# Side-chain choices in a minibinder for aq_2005

A phenylalanine stood at the junction of the binding site on aq_2005, an uncharacterized protein from Aquifex aeolicus. Its ring met a short helix of an 85-residue minibinder, while its neighbors on either side formed backbone hydrogen bonds with the binder's fourth strand.

Target sequence: MKWIDLKRSKIKVYGKPVKMLMKGLTAPEEHTHFLHGLLTNDIKSLKPYTFNYNLWLKQNGQPIADFFVYKIKDYYILDTEEPADFVINEFNRLKLSLKVYFEDLTPNYKHVFIYGEGAEEFVKEKFGVELSDYEIKELKEELTLRKIL

Starting binder sequence: GVIVRPSYEPFRDESGKPTLVPITLRMYNRDTGERSIFIFDLRLGGDTFASDEELREHVERLVEFFVRRNRPYVRHVRISLILRR

Co-folded model of the target and the binder:
């Protein structure tokens, strides 16, 4: 078993709560619609505490960046190699009048990638959890776990 | 090295236009014998392609980008811990 620290940005993407009886593109869903329209995978169908892989493409189809997009209850976390300030600045321009907000959470997290023989057993023994593919679990110790591949 | 074998079959609308490409990546690490599968969807919102060959080339470029940007995950398929401070 081995581990490495990854330097990856973590960006919160959220909306403001809006009281709506006949819901359409409202504040909680505007952030979902923004990501779904901008990125390549299905954000609207993403289940809480799962993630999927997304690309951000130019109009000519060339990739700008990629993201693992985590769904956490009513907000998302973007996990990316790109600098958070670059992404946030670009997304603020692209959102136009949508009520979508971004927060750089990169300093709030340490990202450790654990791999090789015994990695899943170590995680189960150390943290008492087993992960399915694409699953996220939050723990009392302010630990977020996810399984990639 | 790691061998990455993509497979996909586009979904098409009534006019034959591709609208969704579910992509399956089968990865094999020749050095360790480890195998893994990674799956993601590519939605094609309004994009047009002159041929199936043009679509294939597009998908292959995106898979290549995934492989370049995710080398640790391609070679060492397991778990990320995201520890909150």
């Amino acid at each position: 078993m081995k581990w490495i620290d990854l330097k990856r940005s973590k960006i919160k993407v959220y909306g403001k709560p809006v009281k709506m009886l006949m819901k359409g593109l409202t504040a909680p869903e505007e952030h979902t619609h923004f990501l779904h329209g901008l990125l390549t995978n299905d954000i609207k169908s993403l289940k809480p505490y799962t993630f999927n892989y997304n690309l951000w493409l130019k109009q000519n189809g060339q990739p700008i960046a990629d993201f693992f997009v985590y769904k956490i209850k009513d907000y998302y976390i973007l996990d990316t190699e790109e600098p958070a300030d670059f992404v946030i600045n670009e997304f603020n321009r692209l959102k136009l009048s949508l009520k979508v907000y971004f927060e750089d959470l990169t300093p709030n997290y340490k990202h450790v990638f654990i791999y090789g023989e015994g990695a899943e057993e170590f995680v189960k023994e150390k943290f008492g959890v087993e992960l399915s593919d694409y699953e996220i679990k939050e723990l009392k110790e302010e630990l977020t776990l996810r399984k990639i591949l | 090295g790691v061998i990455v074998r993509p497979s996909y079959e586009p979904f098409r609308d009534e006019s034959g236009k591709p609208t969704l490409v579910p992509i399956t990546l089968r990865m094999y690490n020749r050095d360790t014998g480890e195998r893994s599968i990674f799956i993601f969807d590519l939605r094609l919102g309004g994009d047009t392609f002159a041929s199936d060959e043009e679509l294939r080339e597009h998908v292959e470029r995106l898979v290549e980008f995934f492989v370049r940007r995710n080398r640790p995950y391609v070679r060492h398929v397991r778990i990320s811990l995201i520890l909150r401070r």

All structures and binding effects described here were computed rather than measured. Each variant was compared with the working design, the best sequence up to that point.

## The fourth strand and its tail

The edit I79L changed the branching of a side chain in the binder's fourth strand. Ile79 had paired its backbone with target Ile114 and rested against target Glu120 and Val123. The variant was predicted to strengthen binding slightly and became the working design. Leu79 kept those contacts and added target Ala119 and Lys147, suggesting a marginally better fit in this setting.

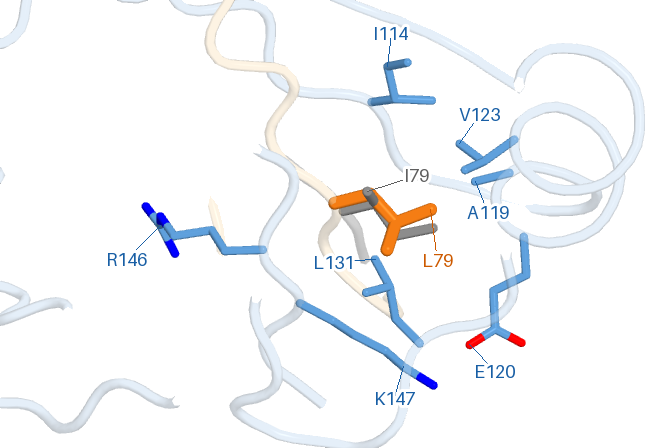
The I79L edit, with the old side chain in gray, the new one in orange, and target residues including Ile114, Ala119, Glu120 and Val123 in blue. These views use one predicted model apiece and draw its polar contacts as dashes; some don't hold up in repeat predictions, and the text doesn't count them.

R85V shortened the binder's terminal residue, an arginine that lay against target Asn108 and Tyr109 and hydrogen-bonded to the backbone of each. Predicted binding was essentially unchanged, and Arg85 stayed. Valine lost the bond to Tyr109 but preserved the packing and the backbone pairing with Asn108, so the charged tip probably contributed little.

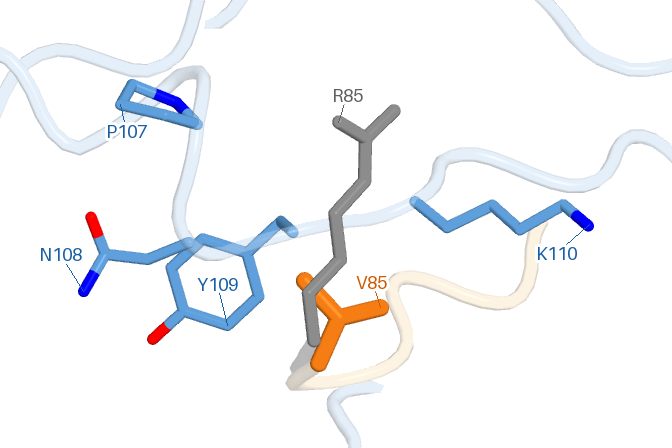
R85V beside target Pro107, Asn108, Tyr109 and Lys110.

R84P placed proline in the fourth strand, where Arg84 had touched target Tyr109 and Glu142 and paired with the backbone of the latter. A large weakening of binding was predicted, and the edit was set aside. Pro84 met target Glu141 and Glu142 but lost the Tyr109 contact and the backbone bond. Proline lacks an amide hydrogen and often suits strands poorly, but the penalty may have depended on wider shifts, such as binder Phe38 parting from target Phe68 and Ile148.

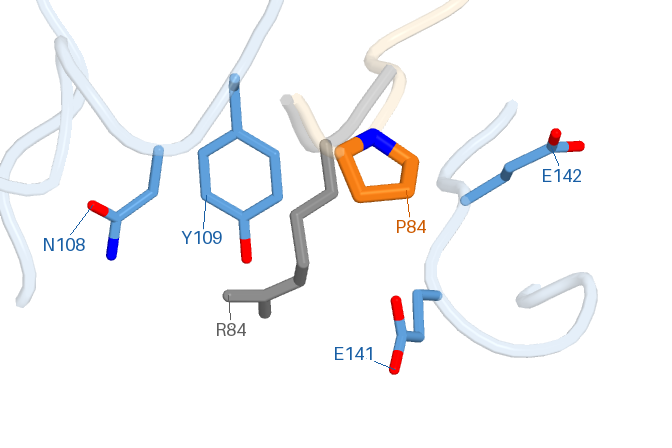
R84P with target Asn108, Tyr109, Glu141 and Glu142.

## The third and fourth strands

D41N removed a negative charge from the binder's third strand, where Asp41 only grazed target Thr40 and Asn41. This edit was predicted to strengthen binding and was carried forward. The new asparagine made the same marginal approach, so the contacts did not explain the gain.

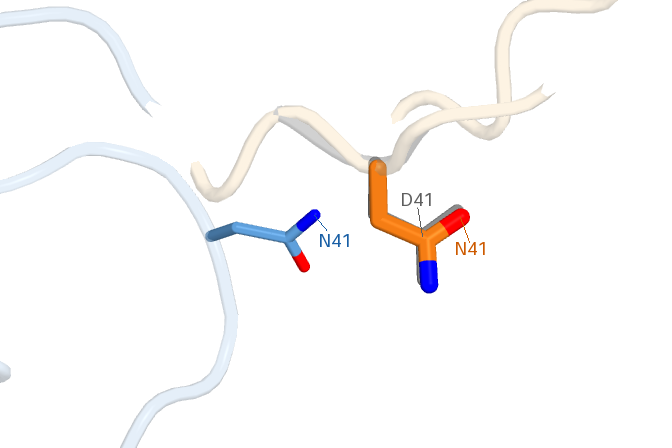
The binder's D41N edit near the target's own Asn41.

R84P was then made in the updated working design, where Arg84 had its earlier contacts plus a salt bridge to target Glu138. This time the model showed no appreciable change in binding, and arginine was retained. Proline again lost the backbone bond to target Glu142, so that loss alone could not account for the earlier penalty. Binder Phe38 kept its contact with target Phe68 here, one possible reason for the difference.

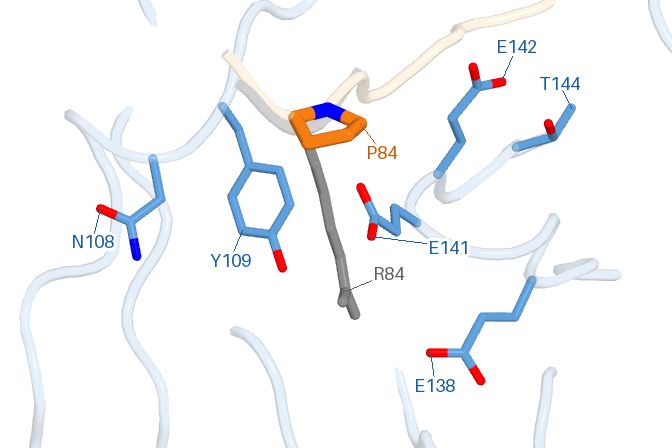
R84P among target residues including Tyr109, Glu138, Glu141 and Glu142.

One variant combined I37V, I39R, D47L and R78G. In the binder's third strand, Ile37 had brushed target Tyr134 and Leu149, and the Ile39 backbone had hydrogen-bonded to Tyr134. Binder Asp47, in a loop, had no lasting partner, while Arg78, in the fourth strand, leaned on target Tyr115 and Ala119. Together the edits were predicted to strengthen binding, and all four entered the working design.

Val37 remained peripheral, Arg39 kept the backbone bond, and Leu47 reached target Gly61. Gly78 made only glancing contact, but neighboring binder Val77 gained a backbone bond to target Gly116. Added nonpolar contact or a more flexible strand may have helped, although no single edit could be credited.

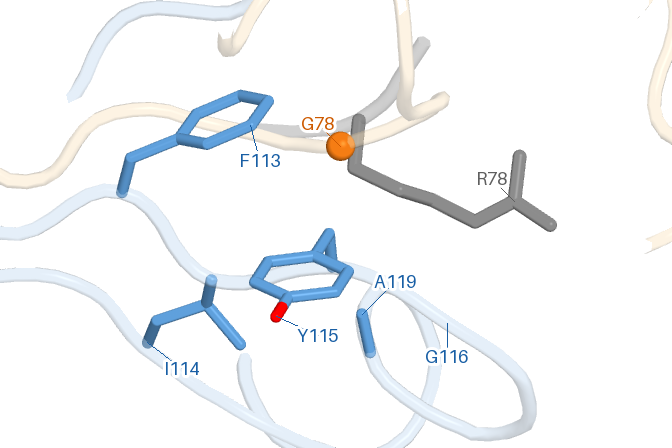
R78G, one of the combined edits, with target Phe113, Ile114, Tyr115, Gly116 and Ala119.

L83D introduced a charge where binder Leu83 had paired with the backbone of target Lys110 and touched target Glu142. Computed binding held about level, and leucine was kept. Asp83 preserved the pairing while sitting near the like charge of Glu142, which suggested that the backbone mattered more than the side chain here.

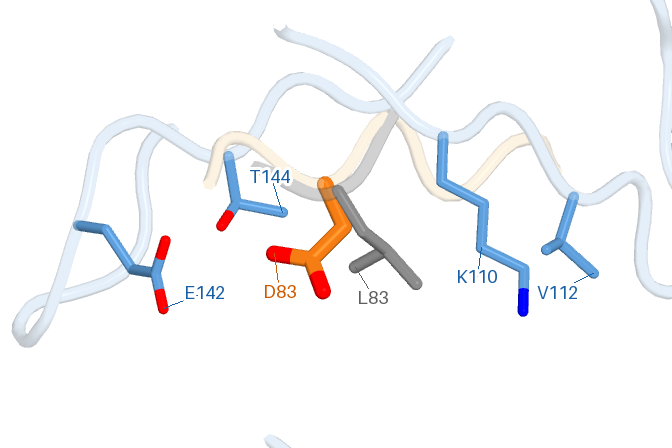
L83D near target Lys110, Val112, Glu142 and Thr144.

## The first helix and the approach to the fourth strand

In the binder's first helix, R69K replaced an arginine that formed salt bridges with target Glu81 and Glu82. The exchange had little effect on predicted binding and was not adopted. Lysine maintained both bridges and lay against target Asp66, so either positive side chain appeared to suit this acidic patch.

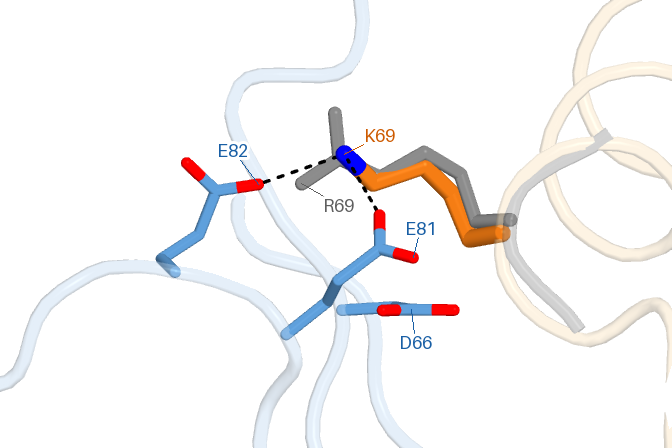
R69K facing target Asp66, Glu81 and Glu82.

H76R lengthened a binder loop residue that rested on target Phe113 and Tyr115. Modelled binding was much the same, and His76 remained. Arginine kept both aromatic partners and reached target Ile4, while binder Pro72 lost contact with Phe113, perhaps offsetting the addition.

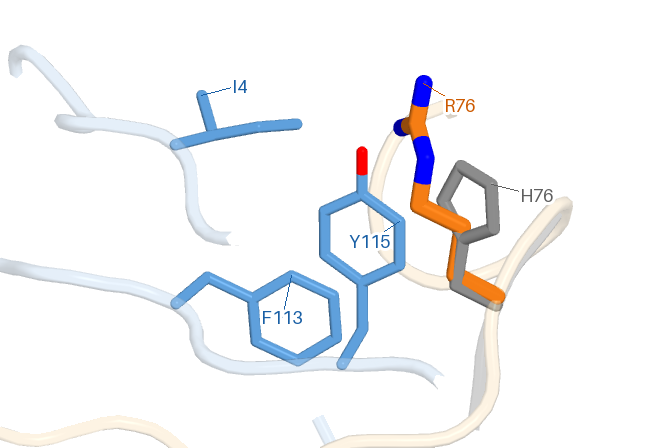
H76R with target Ile4, Phe113 and Tyr115.

G78D added an acidic side chain where binder Gly78 had skimmed target residues 113 to 115, Arg146, Lys147 and Leu149. The edit was predicted to weaken binding, so glycine stayed. Asp78 pressed against target Phe113, the bond from binder Val77 to target Gly116 disappeared, and binder Leu79 left target Ala119. A carboxylate is costly to shield from water, and placing one against an aromatic ring may have unsettled this stretch.

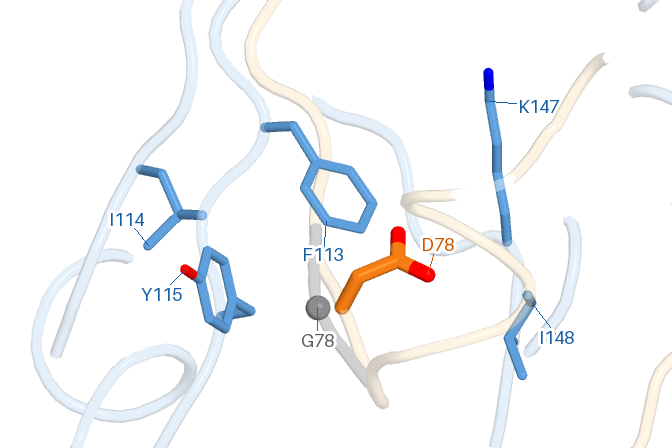
G78D among target Phe113, Ile114, Tyr115, Lys147 and Ile148.

L79I restored the starting residue where Leu79 now touched target Ala119, Glu120 and Arg146 and paired with target Ile114. No clear change in binding was predicted, and the working design kept leucine. Isoleucine held the backbone bond and met target Glu120, Val123 and Lys147. Leucine's earlier slight advantage therefore seemed to depend on the surrounding sequence.

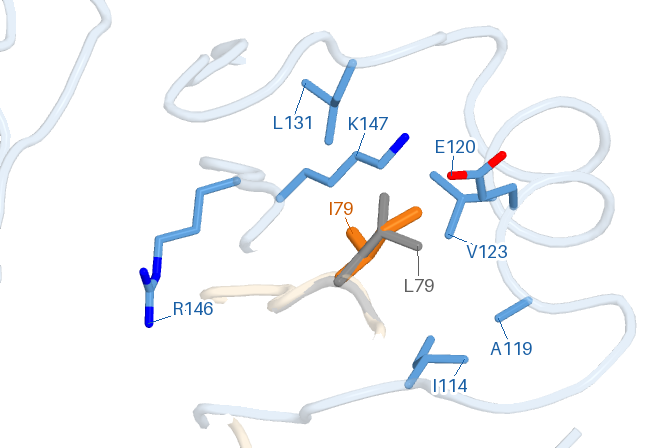
L79I with target residues including Ile114, Ala119, Glu120, Val123 and Lys147.

Another variant joined H76R to the fourth-strand edits L81V, I82R and R84L. His76 had touched target Phe113 and Tyr115, and Leu81 had nestled against target Ile114, Phe127 and Thr144. Ile82 had contacted target Lys10, Tyr70, Tyr109 and His111, while Arg84 met target Tyr109 and Glu141. The set left predicted binding about where it was, and none of it was carried forward.

Arg76 kept the aromatic contacts, and Val81 shifted to target Leu143 and Leu145. Arg82 lost target His111 and approached the like charge of target Arg146, while Leu84 gained a backbone bond to target Glu142. Continued strand pairing may have cushioned these changes, though opposing effects could also have cancelled.

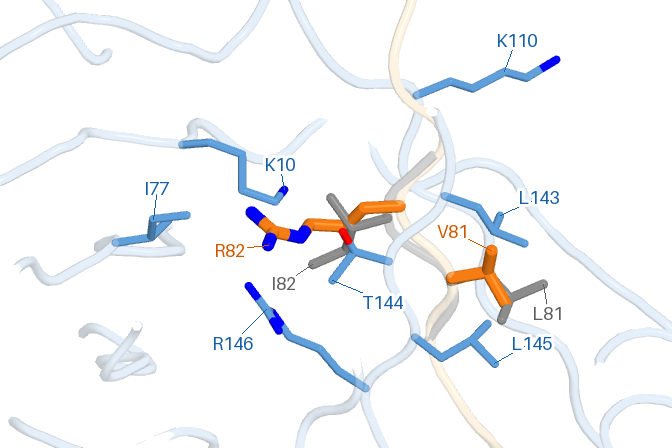
I82R and L81V with target residues including Lys10, Leu143, Thr144, Leu145 and Arg146.

V77L enlarged the binder loop residue that touched target Leu149 and paired with target Gly116. The prediction for binding scarcely moved, and valine was retained. Leu77 kept the Leu149 contact without the backbone bond, implying that this bond was dispensable and that its loss alone did not explain the G78D result.

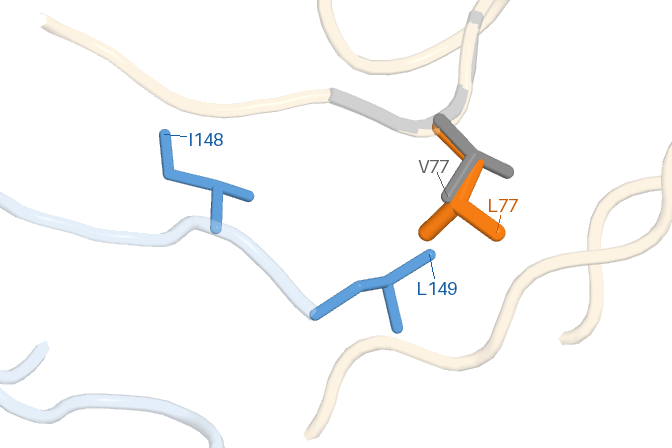
V77L beside target Ile148 and Leu149.

## The third strand and the target's loops

R43N shortened a well-connected residue of the binder's third strand. Arg43 had hydrogen-bonded to the backbones of target His36, Leu39 and Asn41, and its own backbone had paired with target Thr40. Binding was predicted to remain similar, and Arg43 stayed. Asparagine retained only the Thr40 pairing. The arginine's bonds may have offered little advantage over bonds to water, or a new salt bridge from binder Arg84 to target Glu142 may have compensated.

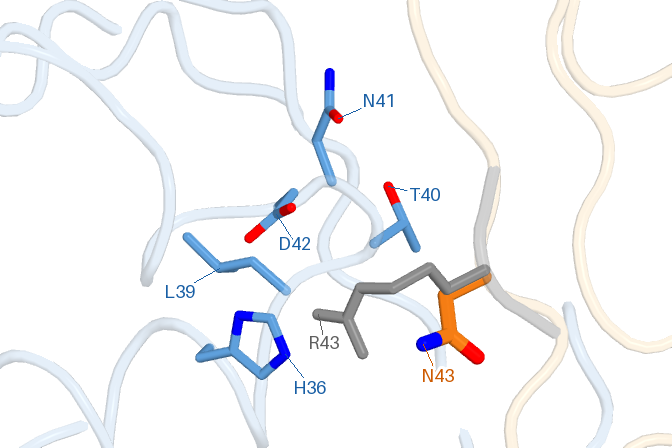
R43N with target His36, Leu39, Thr40, Asn41 and Asp42.

N41D returned the charge to binder position 41, where asparagine lay at the fringe of target Thr40 and Asn41. The reversal was roughly neutral for computed binding and was not kept. Aspartate was equally peripheral, and the contacts left it unclear why the earlier preference for asparagine did not recur.

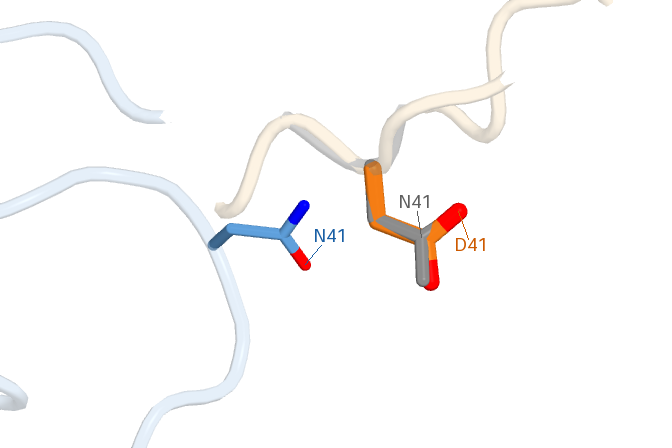
The binder's N41D edit near target Asn41.

R39V placed a small branched side chain where binder Arg39 hydrogen-bonded through its backbone to target Tyr134. It was predicted neither to strengthen nor to weaken binding appreciably, and arginine remained. Valine made the same bond, consistent with an interaction that asked little of the side chain.

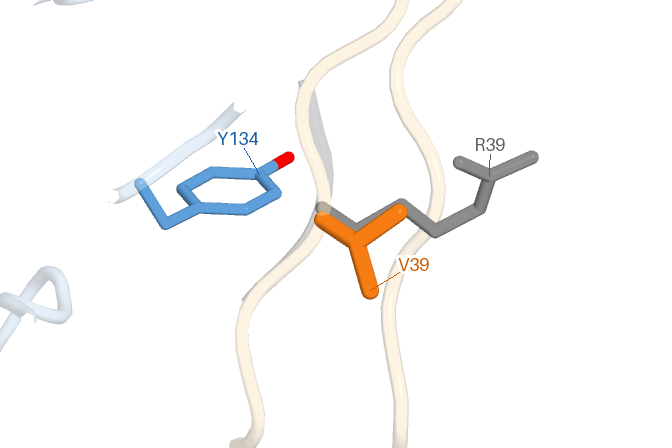
R39V beside target Tyr134.

## The interface as a whole

The best design overall carried I37V, I39R, D41N, D47L, R78G and I79L. Together these edits were predicted to strengthen binding greatly over the start, and the interface was modelled with confidence.

Final binder sequence: GVIVRPSYEPFRDESGKPTLVPITLRMYNRDTGERSVFRFNLRLGGLTFASDEELREHVERLVEFFVRRNRPYVRHVGLSLILRR

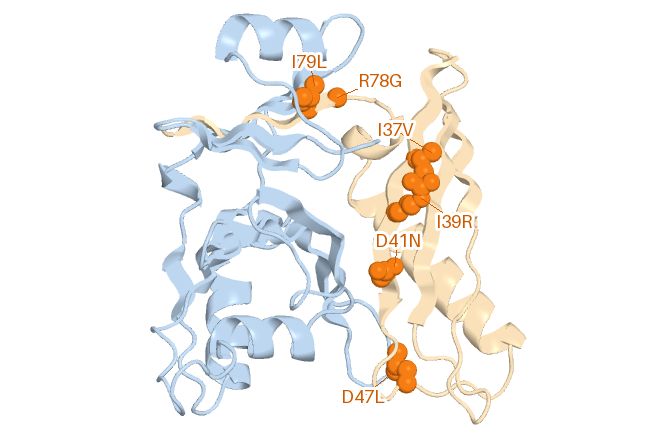
The final complex, with the target in pale blue, the binder in pale orange, and side chains that differ from the start as orange spheres.

The predictions favored a binder whose residues 79 to 85 paired by backbone with target residues 108 to 114 on one side and with target Leu143 and Leu145 on the other. Leucine or isoleucine suited binder position 79, while positions 83 and 85 tolerated quite different side chains. Glycine was preferred to aspartate at position 78, and either arginine or lysine at position 69 complemented target Glu81 and Glu82.

The favored models also kept a broad nonpolar face. Binder Phe38, Phe40 and Phe66 gathered around target Tyr53, binder Leu62 and Phe65 covered target Leu55 and Pro63, and binder Pro72 and Tyr73 met target Phe113. These positions were never varied, so the case for aromatic and aliphatic side chains there rested on contacts alone. Binder positions 39 and 43 accepted substitutions that preserved their backbone bonds. The predictions argued against aspartate at position 78, beside the target's phenylalanine, and less consistently against proline at position 84 in the paired strand.